Reading a computed interface: a minibinder against a YlbF family regulator

The target is a YlbF family regulator from Ignavibacteria, possibly one domain of a longer protein.

Target sequence: MLDTNTKQHINNFVEVLKNFEEYNDFVIASEANENDPELKSLRKELGRLRKHFNENQNNGNMTQEEIQRLRSLQNHINSHHIVHNLVSSQNELIMILQECNESISREIGLDFAQNTAPSSCCG

The binder is a 63-residue minibinder, and this is the first template: MTKREKLKSYARGFSSSPNFEEAVKELVDALASEGKGLKRLIRIFRFQILTYEEYEKELSKYN

Computed backbone of the complex, before any changes:
Amino acid sequence: MLDTNTKQHINNFVEVLKNFEEYNDFVIASEANENDPELKSLRKELGRLRKHFNENQNNGNMTQEEIQRLRSLQNHINSHHIVHNLVSSQNELIMILQECNESISREIGLDFAQNTAPSSCCG
Amino acid sequence: MTKREKLKSYARGFSSSPNFEEAVKELVDALASEGKGLKRLIRIFRFQILTYEEYEKELSKYN
């Protein structure tokens, strides 16, 4: 279905992306997040609370104490320096991908406007 | 040419395909073959199409 030229552009995109520091930082931070013993323990407890939350979501049977405990655990995880590094590297990579997505969106829609209208459309 | 300009150039190249939805699937498959950080990378690429509630739900899976 996809032609060879399109597949080549996709493969080239992936290869260039892999050379970004932001990509490599994300991979390293993701690995650290998954393997850290403290985060593993916190994540295990979060999993138990999330399962309880999901089971009660349809019934509306969540106590204020359960909600506060869930939020407290999420805050504990999110304040961890390894999680901060993951979020930071993720945000940087998201910014790069959003630039690409804007370019893609403009190629389909607004790029038509730029190719036909932008220099004349200042009116 | 900078890495950002190359990245955008290649994105423009595959986004001009009449089969853009198929091109996105091929991109996801190529990223999936890279291994490490796979689930998070796929989420990053699709981030802009998720609603705020879907984003929070997906983020909590990886915390």
């Amino acid at each position: 279905m996809l032609d060879t030229n399109t597949k080549q552009h996709i493969n080239n995109f992936v290869e260039v992306l892999k050379n970004f520091e932001e990509y490599n930082d994300f991979v390293i931070a993701s690995e650290a997040n998954e393997n850290d013993p403290e985060l593993k323990s916190l994540r295990k407890e979060l999993g138990r609370l999330r399962k309880h939350f999901n089971e009660n979501q349809n019934n509306g049977n969540m106590t204020q104490e359960e909600i506060q405990r869930l939020r407290s655990l999420q805050n504990h995880i999110n304040s961890h320096h390894i999680v901060h590094n993951l979020v930071s590297s993720q945000n940087e990579l998201i910014m790069i991908l959003q630039e690409c997505n804007e370019s893609i969106s403009r190629e389909i829609g607004l790029d038509f406007a730029q190719n036909t209208a932008p220099s004349s459309c200042c009116g | 040419m900078t890495k950002r300009e190359k990245l955008k150039s290649y994105a423009r190249g595959f986004s001009s395909s009449p089969n853009f939805e198929e091109a996105v699937k091929e991109l996801v498959d190529a990223l999936a073959s890279e291994g490490k950080g796979l689930k998070r990378l796929i989420r990053i690429f699709r981030f802009q199409i998720l609603t705020y509630e879907e984003y929070e739900k997906e983020l909590s899976k990886y915390n």

The structures here are predicted, and the binding outcomes are computed from those predictions, not measured in a lab.

The first mutant carries three mutations: Tyr10 to Met, Lys36 to Leu and Leu41 to Val. In the template, Tyr10 on the binder's first helix lies against the target's His9, Asn12, Phe13 and Val16. Leu41, on the third helix, meets the target's Tyr23 and Leu93, while Lys36 sits in a loop without a lasting partner. The mutant is a far poorer predicted binder, and the model no longer places it on the target with confidence. Losing the aromatic ring at position 10 may contribute, but three mutations arrive together and none can be blamed alone. The template stays.

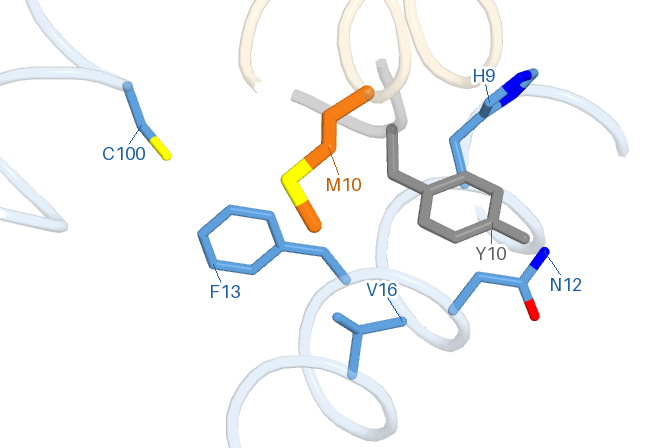
Tyr10 to Met, with the old side chain in gray, the new one in orange and the target's His9, Asn12, Phe13, Val16 and Cys100 in blue. In every panel, a dashed line is a polar contact in that particular model; only those that persist from model to model count as bonds in the text.

The second mutant changes Asn63 to Trp at the binder's tail end, where the asparagine only grazes the target's Arg43. The predicted effect is close to nil. Trp63 brushes Arg43, Leu86 and Gln90 without settling on any of them, and the binder's Leu38 picks up the target's Phe26. A large ring probably adds little when it finds no firm surface to rest on. The template is kept.

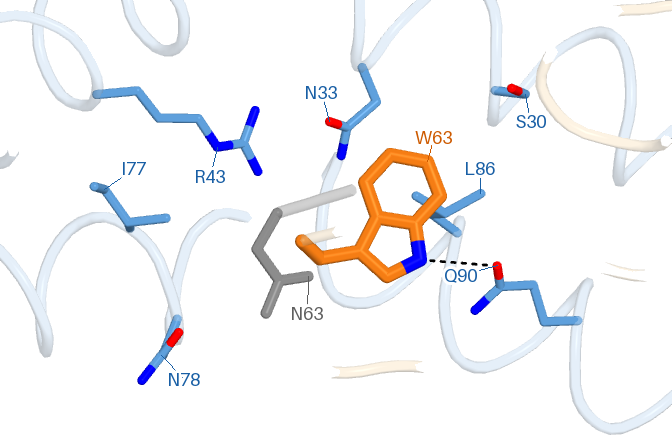
Asn63 to Trp, near the target's Arg43, Leu86 and Gln90.

Next comes Ala23 to Phe. Ala23 is on the binder's second helix, where its small side chain sits against the target's Leu2. The modelled interaction gets much weaker, with no reliable placement of the binder left to examine. A likely reason is size: phenylalanine is far bulkier than alanine, and this close contact may have no room for it. The template stands.

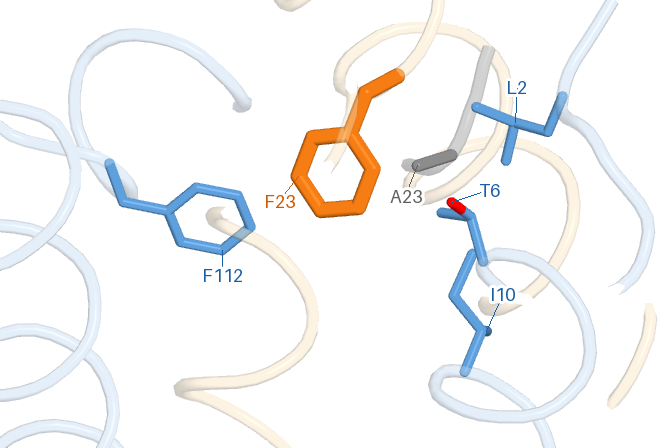
Ala23 to Phe, with the target's Leu2, Thr6, Ile10 and Phe112.

Another triple mutant combines Tyr10 to Met, Gly13 to Ala and Leu41 to Met. Tyr10 and Leu41 have the partners described above, and Gly13, also on the first helix, just reaches the target's His9. This mutant is expected to be a much weaker binder, again without a trustworthy pose. Tyr10 to Met is common to both failed triples, as is a change at Leu41, so suspicion falls on both positions without separating them. The template does not change.

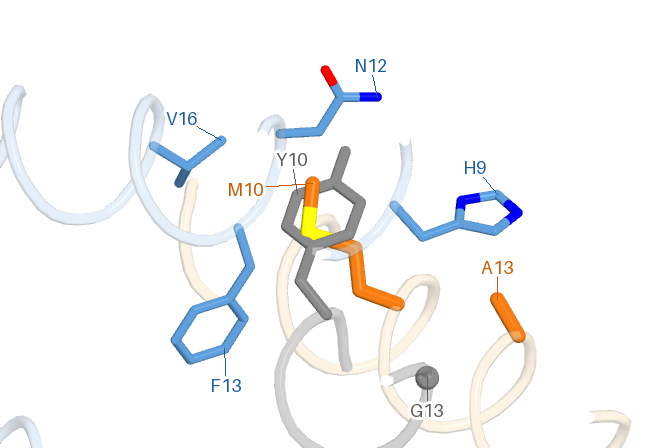
Tyr10 to Met and Gly13 to Ala, with the target's His9, Asn12, Phe13 and Val16.

Glu22 to Asp is a subtler mutation on the second helix. The glutamate lies against the target's Met1 and Leu2. The predicted effect is about neutral. Asp22 hydrogen-bonds through its side chain to the backbone of Met1 and still touches Leu2, but the neighboring Ala23 loses its own contact with Leu2. Aspartate keeps the negative charge on a shorter side chain, which may be why gain and loss roughly cancel. The template remains in place.

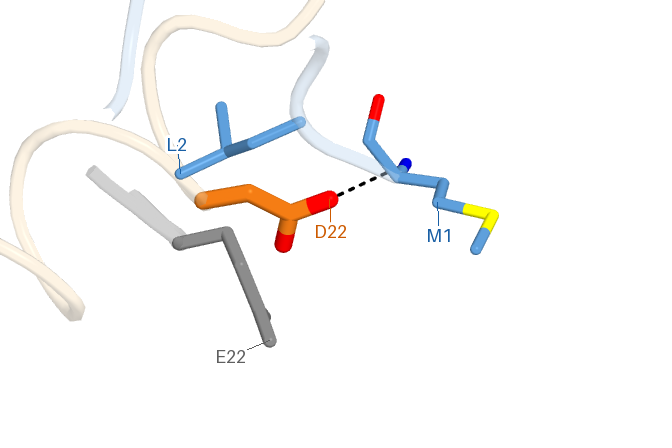
Glu22 to Asp, beside the target's Met1 and Leu2.

Three methionines come next: Ser15 to Met, Lys36 to Met and Gly37 to Met. Ser15, on the first helix, touches the target's Ile104. Lys36 has no steady partner, and its loop neighbor Gly37 only skims Phe26 and Ser30. The mutant is predicted to bind about as well as the template. Met15 keeps Ile104 and Met37 settles on Phe26, but the whole binder shifts, and contacts to the target's Cys100 and Thr6 are lost elsewhere. The new greasy contact is probably offset by those losses. The template carries on.

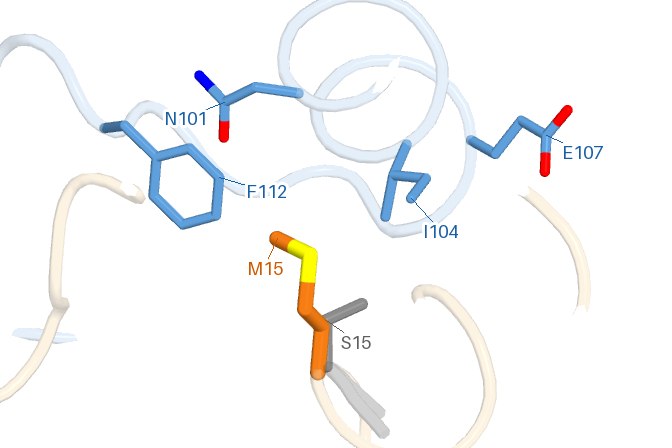
Ser15 to Met, with the target's Asn101, Ile104, Glu107 and Phe112.

Leu7 to Gln is a single mutation on the first helix. Leu7 is surrounded by the target's Phe13, Val16, Leu17, Phe20 and Cys100. The mutant is a far poorer predicted binder, and its pose can no longer be trusted. Here the chemistry reads plainly: a polar side chain likely pays a high price in such a greasy setting. The template is retained.

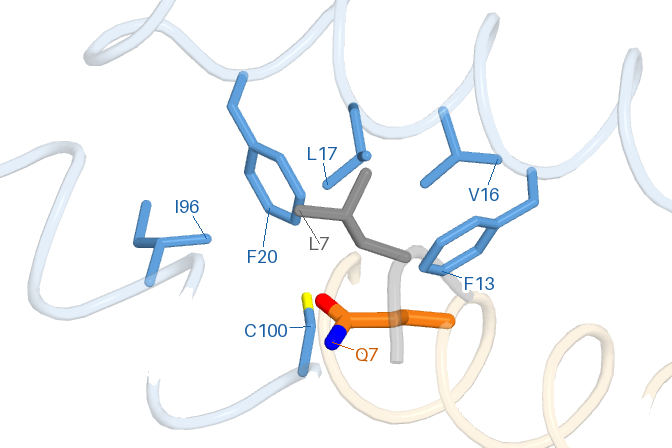
Leu7 to Gln, among the target's Phe13, Val16, Leu17, Phe20, Ile96 and Cys100.

The following mutant pairs Gly35 to Lys, in the loop before the third helix, with Ile49 to Phe, near that helix's end. Neither old residue holds a steady contact with the target. The predicted effect is positive, and this mutant becomes the new template. Phe49 now rests on the target's Cys100, Asn101, Ile104 and Phe112, and Lys35 lies along Val27. The binder's Arg12 also gains a hydrogen bond to Ser103, though its Phe20 gives up Ile104 and Ile108. A broad aromatic ring probably suits the mostly greasy patch around position 49, but the pair was not split, so the credit is shared.

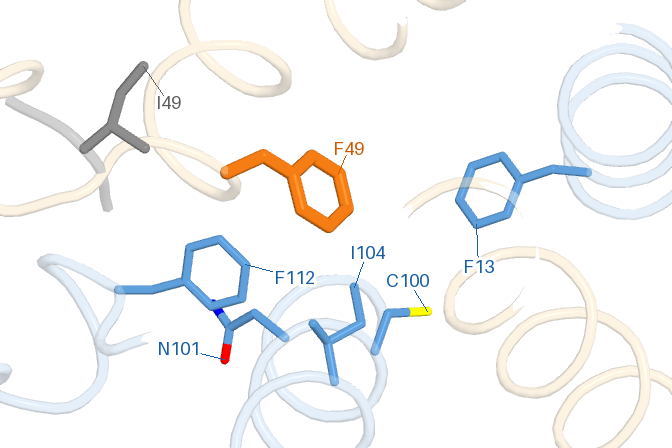
Ile49 to Phe, with the old binder laid onto the new pose and the target's Phe13, Cys100, Asn101, Ile104 and Phe112.

On this template, three mutations arrive together: Leu27 to Val, Gln48 to Ile and Asn63 to Leu. Leu27, on the second helix, touches the target's Ile10 and Phe13. Gln48, on the third, lies on Leu97 and hydrogen-bonds to Asn101, and Asn63 has no steady partner. The modelled interaction gets stronger, and the triple mutant is the template from here on. Val27 holds the same two partners, Ile48 spreads over Ile94, Leu97 and Gln98, and Leu63 reaches Val87. Greasy side chains meeting greasy target residues is a reasonable explanation, though no single mutation can claim the gain.

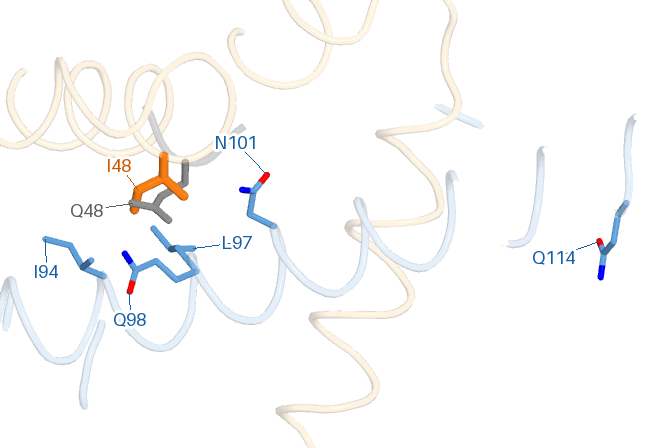
Gln48 to Ile, with the target's Ile94, Leu97, Gln98, Asn101 and Gln114.

Lys8 to Ile is a single mutation on the first helix. The lysine forms a salt bridge with the target's Glu99 and also touches Cys100 and Ser103. The mutant is a better predicted binder, and it takes over as the template. Ile8 drops the salt bridge and Ser103 but stays against Glu99 and Cys100. The binder's Phe20 moves onto Leu110 and Phe112, and the backbone of Ile48 gains a hydrogen bond to Gln114. Perhaps a greasy side chain simply suits the spot beside Cys100 better than a charged one, despite the lost salt bridge.

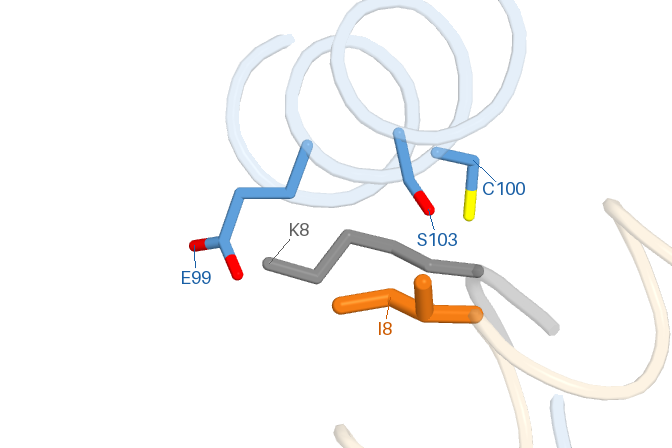
Lys8 to Ile, with the target's Glu99, Cys100 and Ser103.

The new template is then given Ser15 to Leu, Asp29 to Glu and Lys36 to Gly. Ser15 touches the target's Ile104, while Asp29 and Lys36 make no lasting contact. The predicted effect is strongly negative. Leu15 keeps Ile104 and adds Phe112, but the binder's Arg12 loses its hydrogen bond to Ser103. Extra greasy contact does not rescue the design, and the contacts alone do not say which mutation does the damage. The template holds.

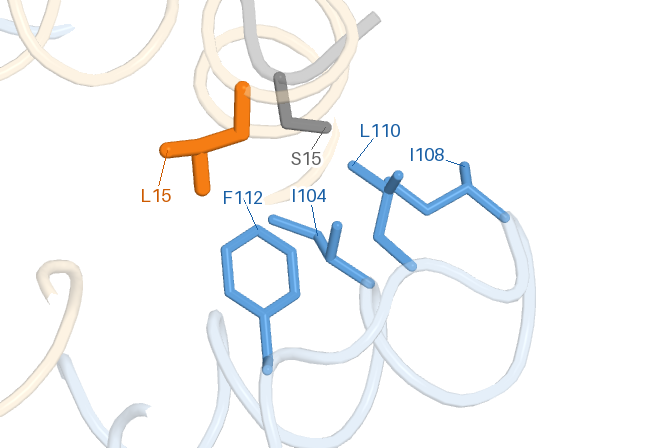
Ser15 to Leu, with the target's Ile104, Ile108, Leu110 and Phe112.

Lys36 to Gly is now made alone, in a loop position with no steady target contact. The mutant is expected to be a weaker binder. Gly36 barely reaches the target's Glu34, and the losses lie elsewhere: Lys35's salt bridge with the target's Glu31, Phe20's contact with Leu110 and Ile48's backbone bond to Gln114. Glycine is the most flexible residue, so a looser loop may be the cause. The template is unchanged.

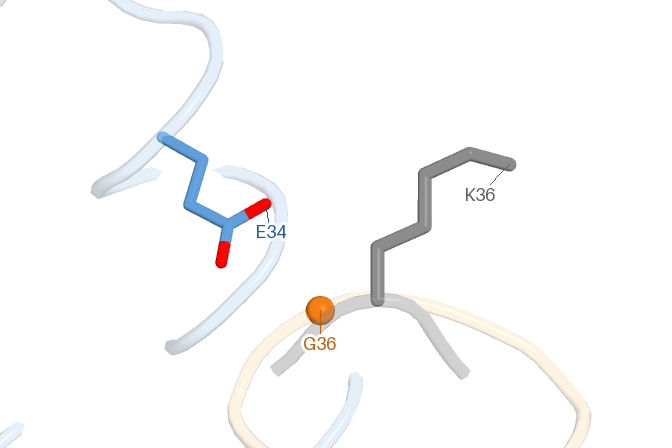
Lys36 to Gly, near the target's Glu34.

Ser15 to Leu is likewise made alone, at the spot facing the target's Ile104. This too is a poorer predicted binder. Leu15 still rests on Ile104, but the binder's Glu22 loses its hydrogen bond to the backbone of Met1, and Phe20 lets go of Phe112. The added bulk may disturb these neighbors, though the contacts do not prove it. The template persists.

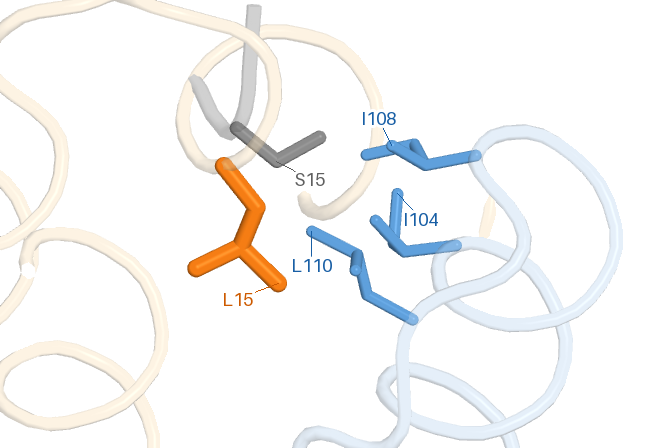
Ser15 to Leu, with the target's Ile104, Ile108 and Leu110.

Another triple mutant holds Ala30 to Lys, Ser33 to Pro and Arg46 to Phe. Ala30, on the second helix, sits against the target's Val14; Ser33 and Arg46 have no steady partners. The modelled interaction gets weaker. Lys30 actually gains contacts, touching Ile10 and Val14 and hydrogen-bonding to Asn11, yet the binder's Phe20 loses both Leu110 and Phe112. A charged side chain set against greasy residues may cost more than its new bonds return, but the other two mutations could matter as well. The template survives.

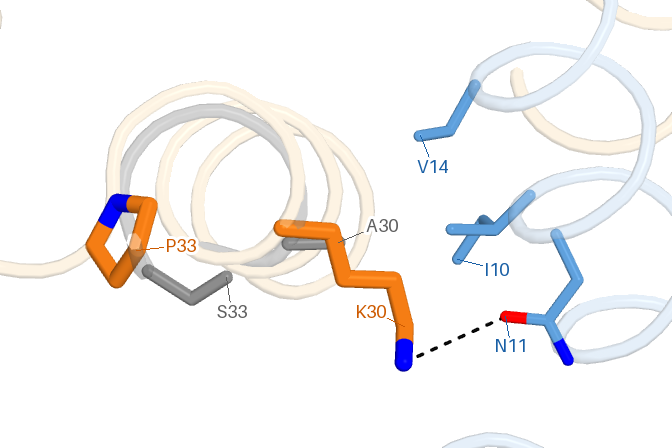
Ala30 to Lys and Ser33 to Pro, with the target's Ile10, Asn11 and Val14.

Ala30 to Lys returns, now with Phe20 to Lys and Leu38 to Phe. Phe20, at the start of the second helix, lies on the target's Leu110 and Phe112, and Leu38 has no steady contact. The predicted effect is heavily negative. Lys20 touches nothing firmly, while Lys30 again bonds to Asn11 and Phe38 finds Val27. Swapping an aromatic ring for a charge beside Leu110 and Phe112 probably hurts, although the blame is shared. The template is not replaced.

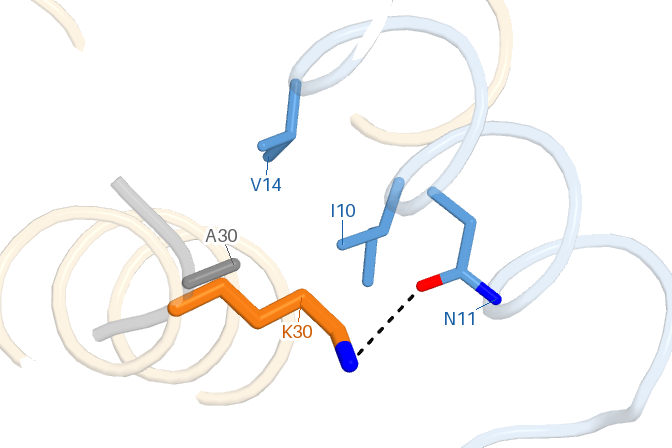
Ala30 to Lys, with the target's Ile10, Asn11 and Val14.

A double mutant joins Lys36 to Gly with Phe47 to Lys. Lys36 has no steady partner, and Phe47, on the third helix, only brushes the target's Gln114. It is a poorer predicted binder. Neither new residue makes a firm contact, and Lys35 again loses its salt bridge with the target's Glu31. Since the glycine mutation alone already weakens the prediction, the result says little about Phe47. The template is still the one to beat.

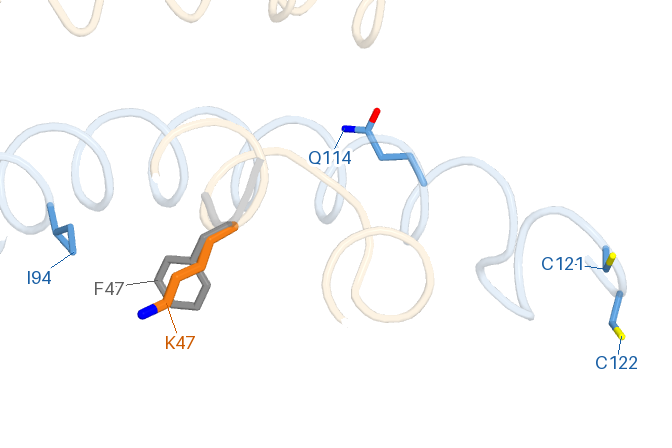
Phe47 to Lys, with the target's Ile94, Gln114, Cys121 and Cys122.

Next are Phe14 to Gln, Ala30 to Asp and Ile48 to Glu. Phe14 touches the target's His9, Ile10 and Phe13; Ala30 touches Val14; Ile48 lies on Leu97, with its backbone bonded to Asn101 and Gln114. The mutant is expected to be a far weaker binder, with no dependable pose. All three mutations put polar or charged groups next to greasy target residues, a likely common cause, but their shares are unknown. The template endures.

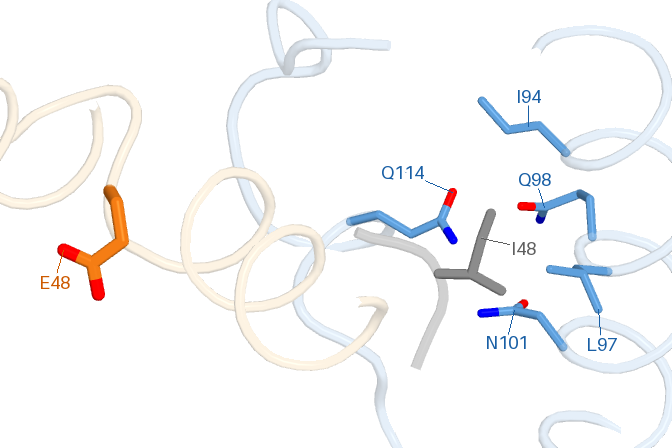
Ile48 to Glu, laid onto the earlier pose, with the target's Ile94, Leu97, Gln98, Asn101 and Gln114.

Ala30 to Lys is also made by itself, replacing the small residue against the target's Val14. The predicted effect is negative. Lys30 touches Ile10 and Val14 and hydrogen-bonds to Asn11, but Phe20 loses Leu110, Phe49 loses Phe112 and Ile48's backbone loses Gln114. As before, a charge among greasy neighbors is the plausible cost, and more contacts at one position do not make a better interface overall. The template is kept.

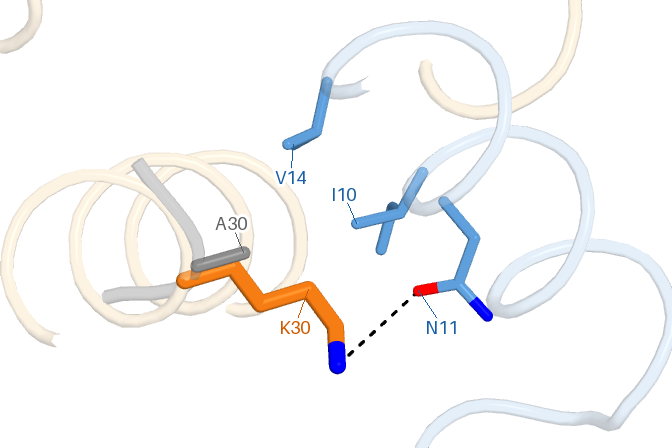
Ala30 to Lys, with the target's Ile10, Asn11 and Val14.

The best design is therefore the template set by Lys8 to Ile, which also carries Gly35 to Lys, Ile49 to Phe, Leu27 to Val, Gln48 to Ile and Asn63 to Leu. It is a far better predicted binder than the starting design: MTKREKLISYARGFSSSPNFEEAVKEVVDALASEKKGLKRLIRIFRFIFLTYEEYEKELSKYL

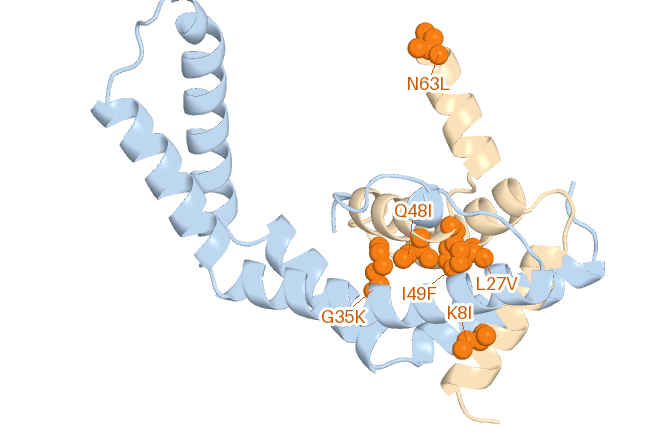
The whole final complex, with the target in pale blue, the binder in pale orange and the side chains that differ from the start shown as orange spheres.

What does this target want from a binder? The predictions favor a greasy core on the first helix. Leu7 is the clearest case, since a single change to glutamine undoes the modelled complex. Position 8 favors isoleucine over lysine, even at the cost of a salt bridge. Tyr10 and Phe14 look worth keeping as aromatic residues, though each was changed only alongside others.

On the second helix, the predictions favor small residues at 23 and 30: phenylalanine fails at the first, and lysine weakens the second even when tested alone. Phe20 appears useful against the target's Leu110 and Phe112, and valine serves at 27, both with the doubt that comes from combined mutations. At position 22, glutamate and aspartate come out about even.

On the third helix, isoleucine at 48 and phenylalanine at 49 both belong to improved designs and cover a largely greasy stretch around the target's Leu97, Cys100 and Phe112. Leu41 is best left alone until it is tested by itself.

The predictions advise against polar or charged side chains facing greasy target residues, against bulk where a small residue fits closely, and against glycine at loop position 36, even though the lysine there touches nothing steadily. Serine at 15 is preferred to leucine, while methionine there, tested only in company, made little difference. A local gain in contacts is also no guarantee: several mutants gain them at the changed residue and still lose overall.